The starting design is a 118-residue nanobody that sits against MPN domain-containing protein, using all three of its CDR loops and part of its framework. The structures and binding effects described here are model predictions, and none is an experimental finding.

Target sequence: MAVKIKKDIQDKIIKHAQEEAPIEACGYLASQDGVIVRHYEMKNIDQSLEHFSFDPKDQFFVVRDARAQGLEISAVYHSHPASPARPSAEDIRLAYDPSLSYVIVSLAGGRRDVKSFRIVRSNAAAEEMEIVD

Starting nanobody: QWQLVESGGGLVQAGGSLRLSCTASGFTFSIFNMGWYRQTAGNEREWVAFISHYGTTKYADSVKGRFTISRDNAKNTVYLQMNSLKPEDTAVYYCATLPGYGRGYISWGQGTPVTVSS

Residues are numbered sequentially along each chain rather than by an antibody convention. In CDR1, Ile31 rests on target Arg93, Leu94 and Tyr96. In CDR2, Phe50 covers target Ile45 and Pro56, while Tyr54 and Thr56 hydrogen-bond to target Glu90 and Asp46, respectively. CDR3 sets Leu98 and Ile106 against target Phe60, places Tyr101 by target Phe52 and Leu94, and bonds through the backbone of Gly100 and Gly102 to target Gln59 and Tyr28. This design is the first running best, and every swap is made in the binder.

If p.Tyr101Phe were made, binding would probably be compromised. Tyr101 in CDR3 hydrogen-bonds to the backbone of target Phe52. Phenylalanine, lacking the hydroxyl, loses that bond, although it adds contacts with target Asp91, Ala95 and Tyr102. Binder Ile31 also leaves target Tyr96. For a ring of this size, a polar anchor seems worth more than the extra packing.

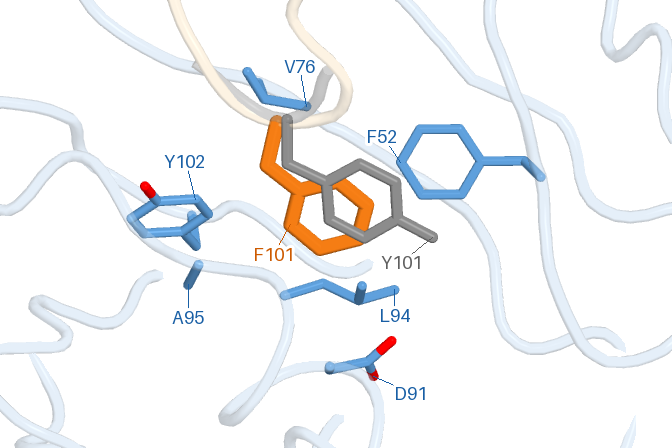
The p.Tyr101Phe swap, with the old side chain in gray, the new one in orange, and target residues including Phe52, Asp91 and Leu94 in blue. In every panel, a dashed line is a polar contact in that particular model; the text follows the consensus of the predictions, so the two can differ.

The p.Tyr101Leu variant is likely to bind the target less avidly than the running best. Leucine gives up both the hydroxyl and the flat ring that lies against target Phe52 and Leu94. It may fill this site poorly, but the variant cannot be placed reliably, so its contacts are unknown. Tyr101 stays.

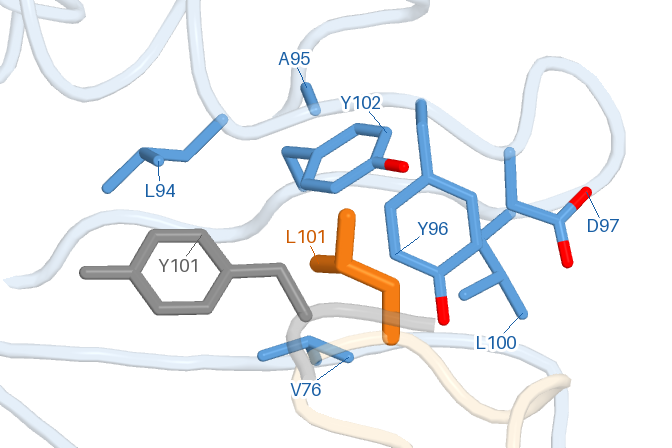
The p.Tyr101Leu swap, shown with target Val76, Leu94, Tyr96 and Tyr102.

Applied to this binder, p.Arg103Pro is predicted to yield a tighter complex. The CDR3 arginine forms a salt bridge with target Glu72, hydrogen-bonds to target Asp97 and Ser99, and touches target Ile73 and Leu100. Proline surrenders the polar contacts and nestles against target Tyr28 and Ile73, while binder Tyr101 gains hydrogen bonds to target Tyr28 and Asp91. Proline restricts the backbone, so it may hold the loop in a shape that serves its neighbors. Pro103 is carried forward.

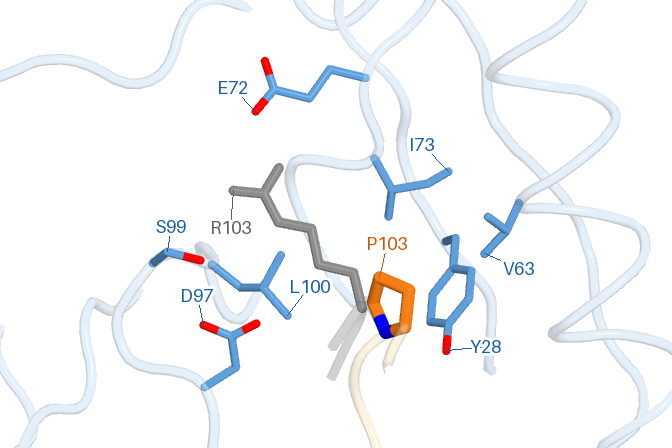
The p.Arg103Pro swap among target Tyr28, Glu72, Ile73 and Leu100.

The p.Phe50Trp/p.Tyr54Ser variant, built from the running best, is expected to be the weaker binder. In CDR2, Trp50 keeps target Pro56 but loses target Ile45. Ser54 hydrogen-bonds to target Asp46 and Ser53, abandoning the tyrosine's contacts with target His51, Glu90 and Leu94. Binder Ser52 and His53 gain hydrogen bonds too. Such bonds must compete with water and may not repay the lost packing, though neither swap can be blamed alone.

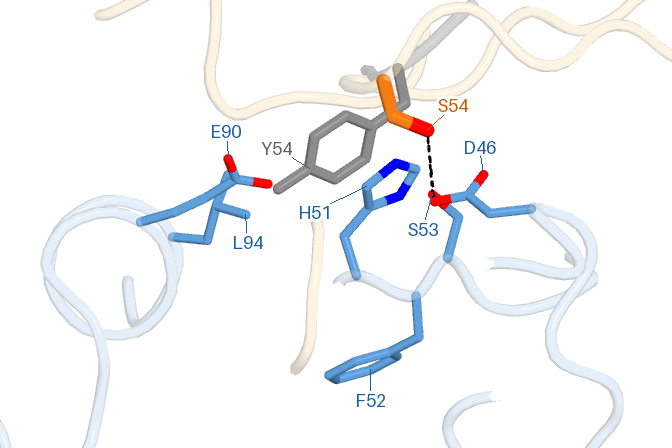
The p.Tyr54Ser swap near target Asp46, His51, Ser53 and Glu90.

Within the binder, p.Pro99Val sharply decreases predicted affinity. In the running best, this CDR3 proline leans on Phe60 in a target helix. Valine is also nonpolar, but it branches near the backbone and lacks proline's constraining ring, so it might disturb the loop's path. No dependable structure is available to check that idea. Pro99 is retained.

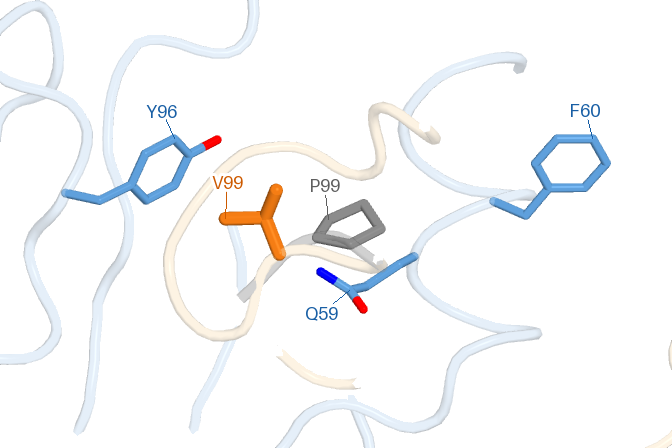
The p.Pro99Val swap with target Gln59, Phe60 and Tyr96.

With p.Ile31Asp, binding would probably suffer. The CDR1 isoleucine spans target Arg93, Leu94 and Tyr96, whereas aspartate keeps only the arginine, forming a salt bridge with it. Elsewhere, binder His53 gains a hydrogen bond to target Glu90, but binder Tyr101 loses its bond to target Tyr28 and binder Ile106 leaves target Phe60. Nonpolar coverage appears to suit this patch better than charge pairing.

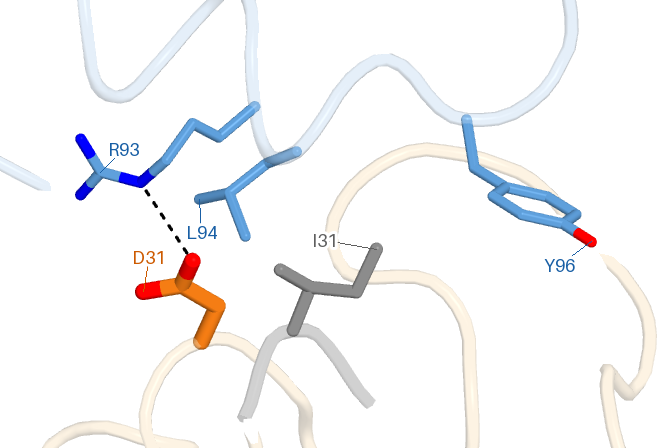
The p.Ile31Asp swap beside target Arg93, Leu94 and Tyr96.

The p.Phe50Met variant is likely to bind about as well as the running best. Methionine reaches target Ile45 and Pro56 just as the CDR2 phenylalanine does, suggesting that a flexible nonpolar chain can stand in for the ring. Among the nearby shifts, binder Ser52 gains a bond to target Asp46 and binder Tyr54 loses packing against target Glu90. With no clear advantage, the swap is not kept.

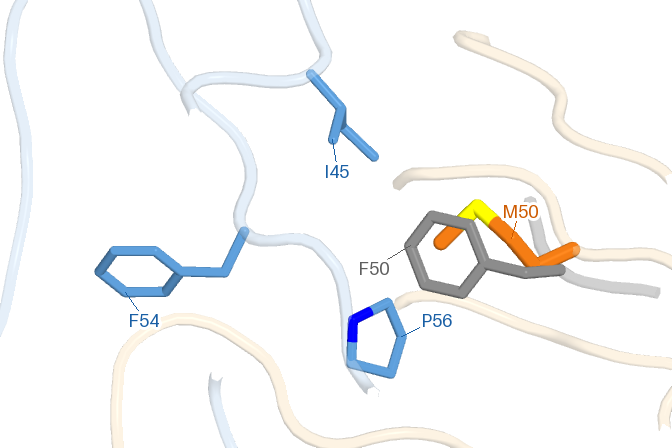
The p.Phe50Met swap with target Ile45, Phe54 and Pro56.

Applying p.Ile31Met/p.Phe50Ile yields a much looser binder in the prediction. The original residues meet separate patches, around target Leu94 for CDR1 and target Ile45 for CDR2. Both replacements remain hydrophobic, which hints that shape matters as well as greasiness. The modelled arrangement is too uncertain to explain the loss, and either swap could be responsible.

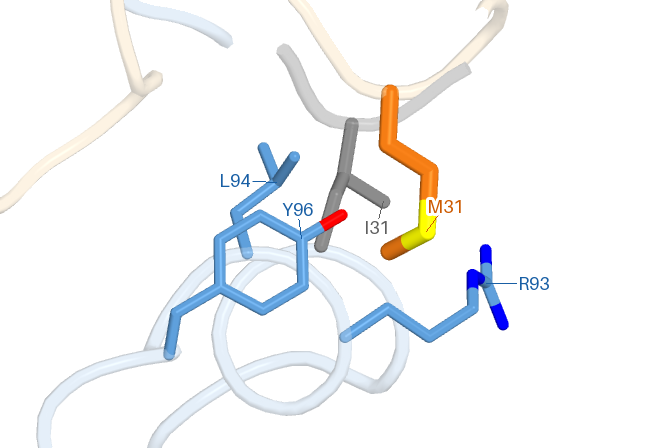
The p.Ile31Met swap, shown with target Arg93, Leu94 and Tyr96.

The p.His53Leu/p.Tyr101Trp variant is built from the running best and is computed to be the stronger binder. Leu53 in CDR2 touches target Leu94 as histidine does, now with a wholly nonpolar side chain. Trp101 in CDR3 loses the tyrosine's hydrogen bond to target Asp91 but keeps the backbone bond to target Tyr28. Its larger ring system retains target Phe52, Leu94 and Tyr102 and spreads onto target His78, Asp91 and Ala95. Fuller packing plausibly offsets the missing hydroxyl, although the swaps' shares cannot be separated. Both join Pro103 in the running best.

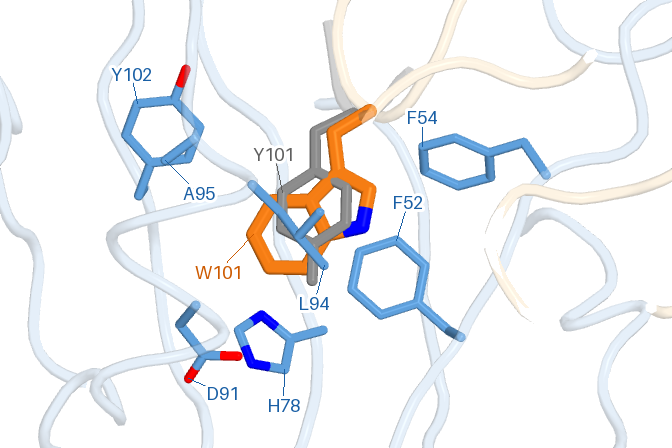
The p.Tyr101Trp swap among target Phe52, His78, Asp91, Leu94 and Tyr102.

The p.Tyr54Gly/p.Thr56Val change greatly lowers the binder's modelled affinity. Tyr54 lies across target Asp46, His51, Glu90 and Leu94 and hydrogen-bonds to the glutamate, while glycine only grazes target Asp46 and His51. Val56 resembles threonine in shape and still meets target Ile45, but has no hydroxyl to bond with target Asp46. CDR3 also loses contacts, from Pro99 to target Phe60 and from Gly100 to target Gln59. Together, these CDR2 swaps seem to unsettle the wider interface.

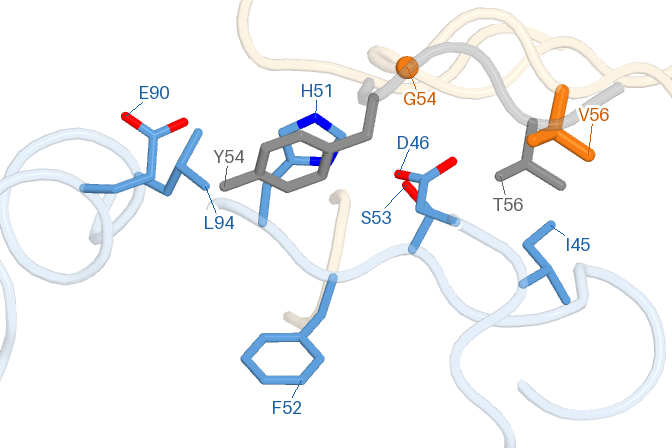
The p.Tyr54Gly/p.Thr56Val swaps near target Ile45, Asp46, His51 and Glu90.

If p.Ile31Leu/p.Lys58His were made, binding would probably be improved. Leu31 in CDR1 covers the same target residues as isoleucine. In CDR2, Lys58 forms a salt bridge with target Asp55 but also lies near the positive charge of target Lys43. Histidine instead rests on target Ile45 and hydrogen-bonds to its backbone. Being mostly neutral, it may relieve repulsion, though a subtler fit of the leucine could also contribute. Both swaps are carried forward.

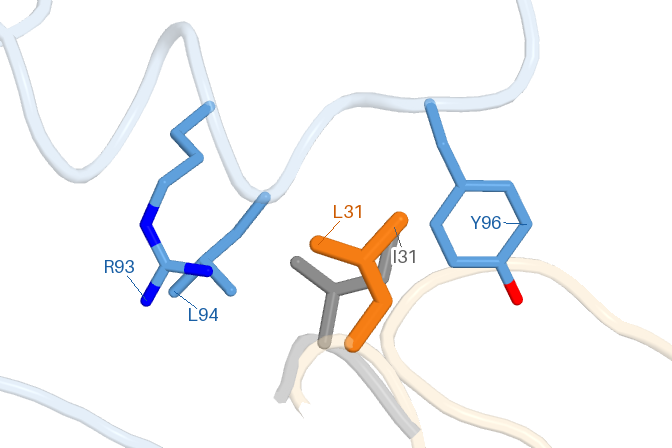
The p.Ile31Leu swap beside target Arg93, Leu94 and Tyr96.

The p.Gly102Leu variant is likely to bind far less avidly than the running best. The backbone of this CDR3 glycine now hydrogen-bonds to target Tyr28, Gln59 and Tyr96. Leucine trades those bonds for contact with target Asp97 and Leu100, and binder Leu31 slips off target Leu94 and Tyr96. Having no side chain probably lets glycine bring the backbone close enough to bond, so Gly102 remains.

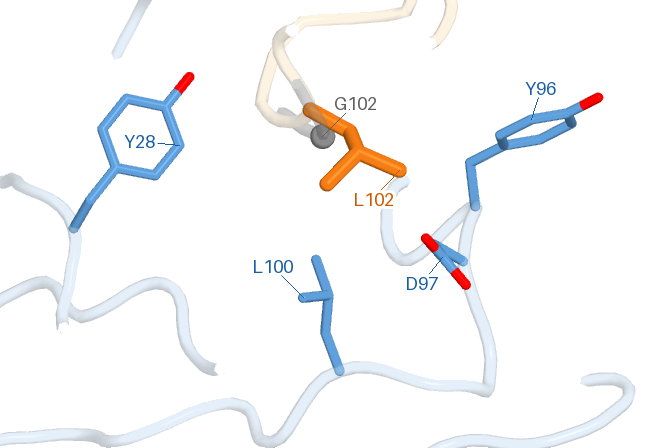
The p.Gly102Leu swap with target Tyr28, Tyr96, Asp97 and Leu100.

Applied to the running best, p.His58Trp/p.Trp101Phe is expected to yield a much looser binder. Trp58 in CDR2 still touches target Ile45 but lacks histidine's bond to its backbone. Phe101 in CDR3 packs against the same neighbors as tryptophan with a smaller ring, and loses the backbone bond to target Tyr28. Binder Ser30 and Ser52 also lose their bonds to target Arg93 and Asp46. New packing by framework Trp47 apparently cannot compensate, and the loss belongs to the pair of swaps.

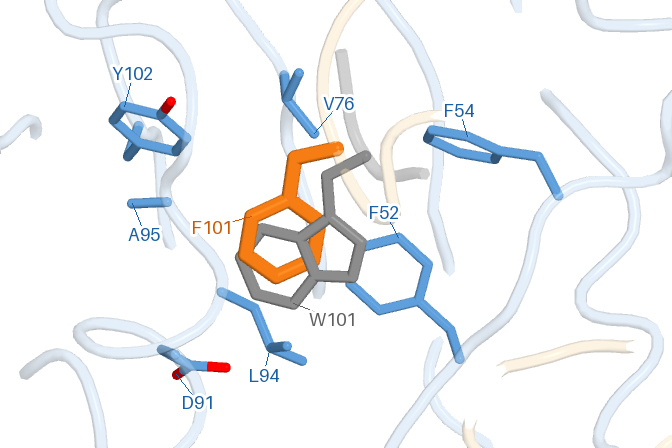
The p.Trp101Phe swap among target Phe52, Asp91, Leu94, Ala95 and Tyr102.

Built from the same running best, the p.Tyr54His/p.Trp101Tyr variant is predicted to be much the weaker binder. His54 in CDR2 hydrogen-bonds to target His51 and Glu90 but no longer reaches target Asp46 or Leu94. Tyr101 in CDR3 regains a bond to target Asp91 while losing target Ala95 and the backbone bond to target Tyr28. Shrinking both rings seems to cost more than the new hydrogen bonds return, though their separate effects are unknown.

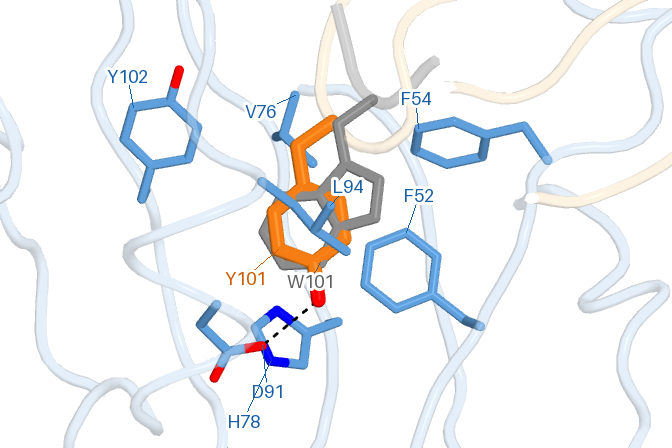
The p.Trp101Tyr swap with target Phe52, His78, Asp91, Leu94 and Tyr102.

Within the binder, p.His58Tyr greatly decreases computed affinity. Tyrosine stays against target Ile45 but hydrogen-bonds to target Lys43 in place of the isoleucine's backbone. Farther away, binder Ser30 and Gly102 lose bonds to target Arg93 and Tyr96. Tryptophan at this CDR2 position also misses the bond to target Ile45, which suggests that histidine's compact ring places a polar atom where the larger rings cannot. His58 stays.

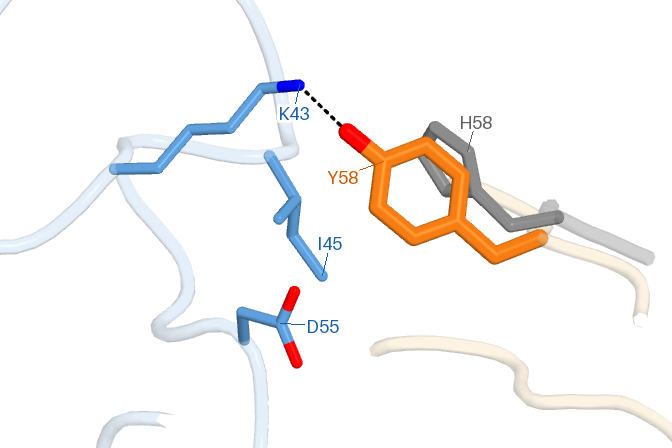
The p.His58Tyr swap near target Lys43, Ile45 and Asp55.

The best design overall carries p.Ile31Leu/p.His53Leu/p.Lys58His/p.Tyr101Trp/p.Arg103Pro. It is predicted to bind far better than the starting design, and its interface is modelled with confidence.

Final nanobody: QWQLVESGGGLVQAGGSLRLSCTASGFTFSLFNMGWYRQTAGNEREWVAFISLYGTTHYADSVKGRFTISRDNAKNTVYLQMNSLKPEDTAVYYCATLPGWGPGYISWGQGTPVTVSS

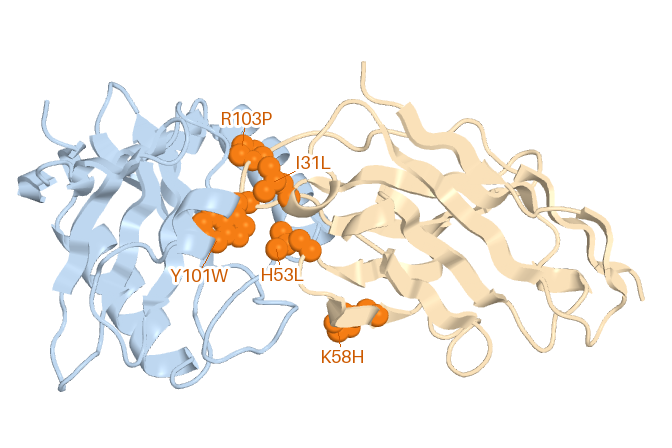
The whole final complex, with the target in pale blue, the binder in pale orange, and side chains that differ from the start as orange spheres.

Against this target, the predictions favor a CDR3 that combines a large aromatic side chain with a close-fitting backbone. Trp101 occupies the site lined by target Phe52, Asp91, Leu94, Ala95 and Tyr102. The flanking glycines bond to target Tyr28, Gln59 and Tyr96, while binder Pro99 and Pro103 rest on target Phe60 and Ile73, respectively.

In the other loops, the favored design puts leucines at positions 31 and 53 against target Leu94, and either phenylalanine or methionine appears to serve at position 50 over target Ile45 and Pro56. Binder Tyr54, Thr56 and His58 each pair packing with hydrogen bonding, to target Glu90, Asp46 and the Ile45 backbone in turn.

The predictions disfavor bulk at binder position 102, valine at 99, aspartate at 31, tyrosine at 58, and phenylalanine or leucine at 101. Smaller residues at 54 also fare poorly, though they appear only alongside other swaps. A new hydrogen bond or salt bridge is generally a poor trade here when it costs nonpolar coverage or an existing backbone bond.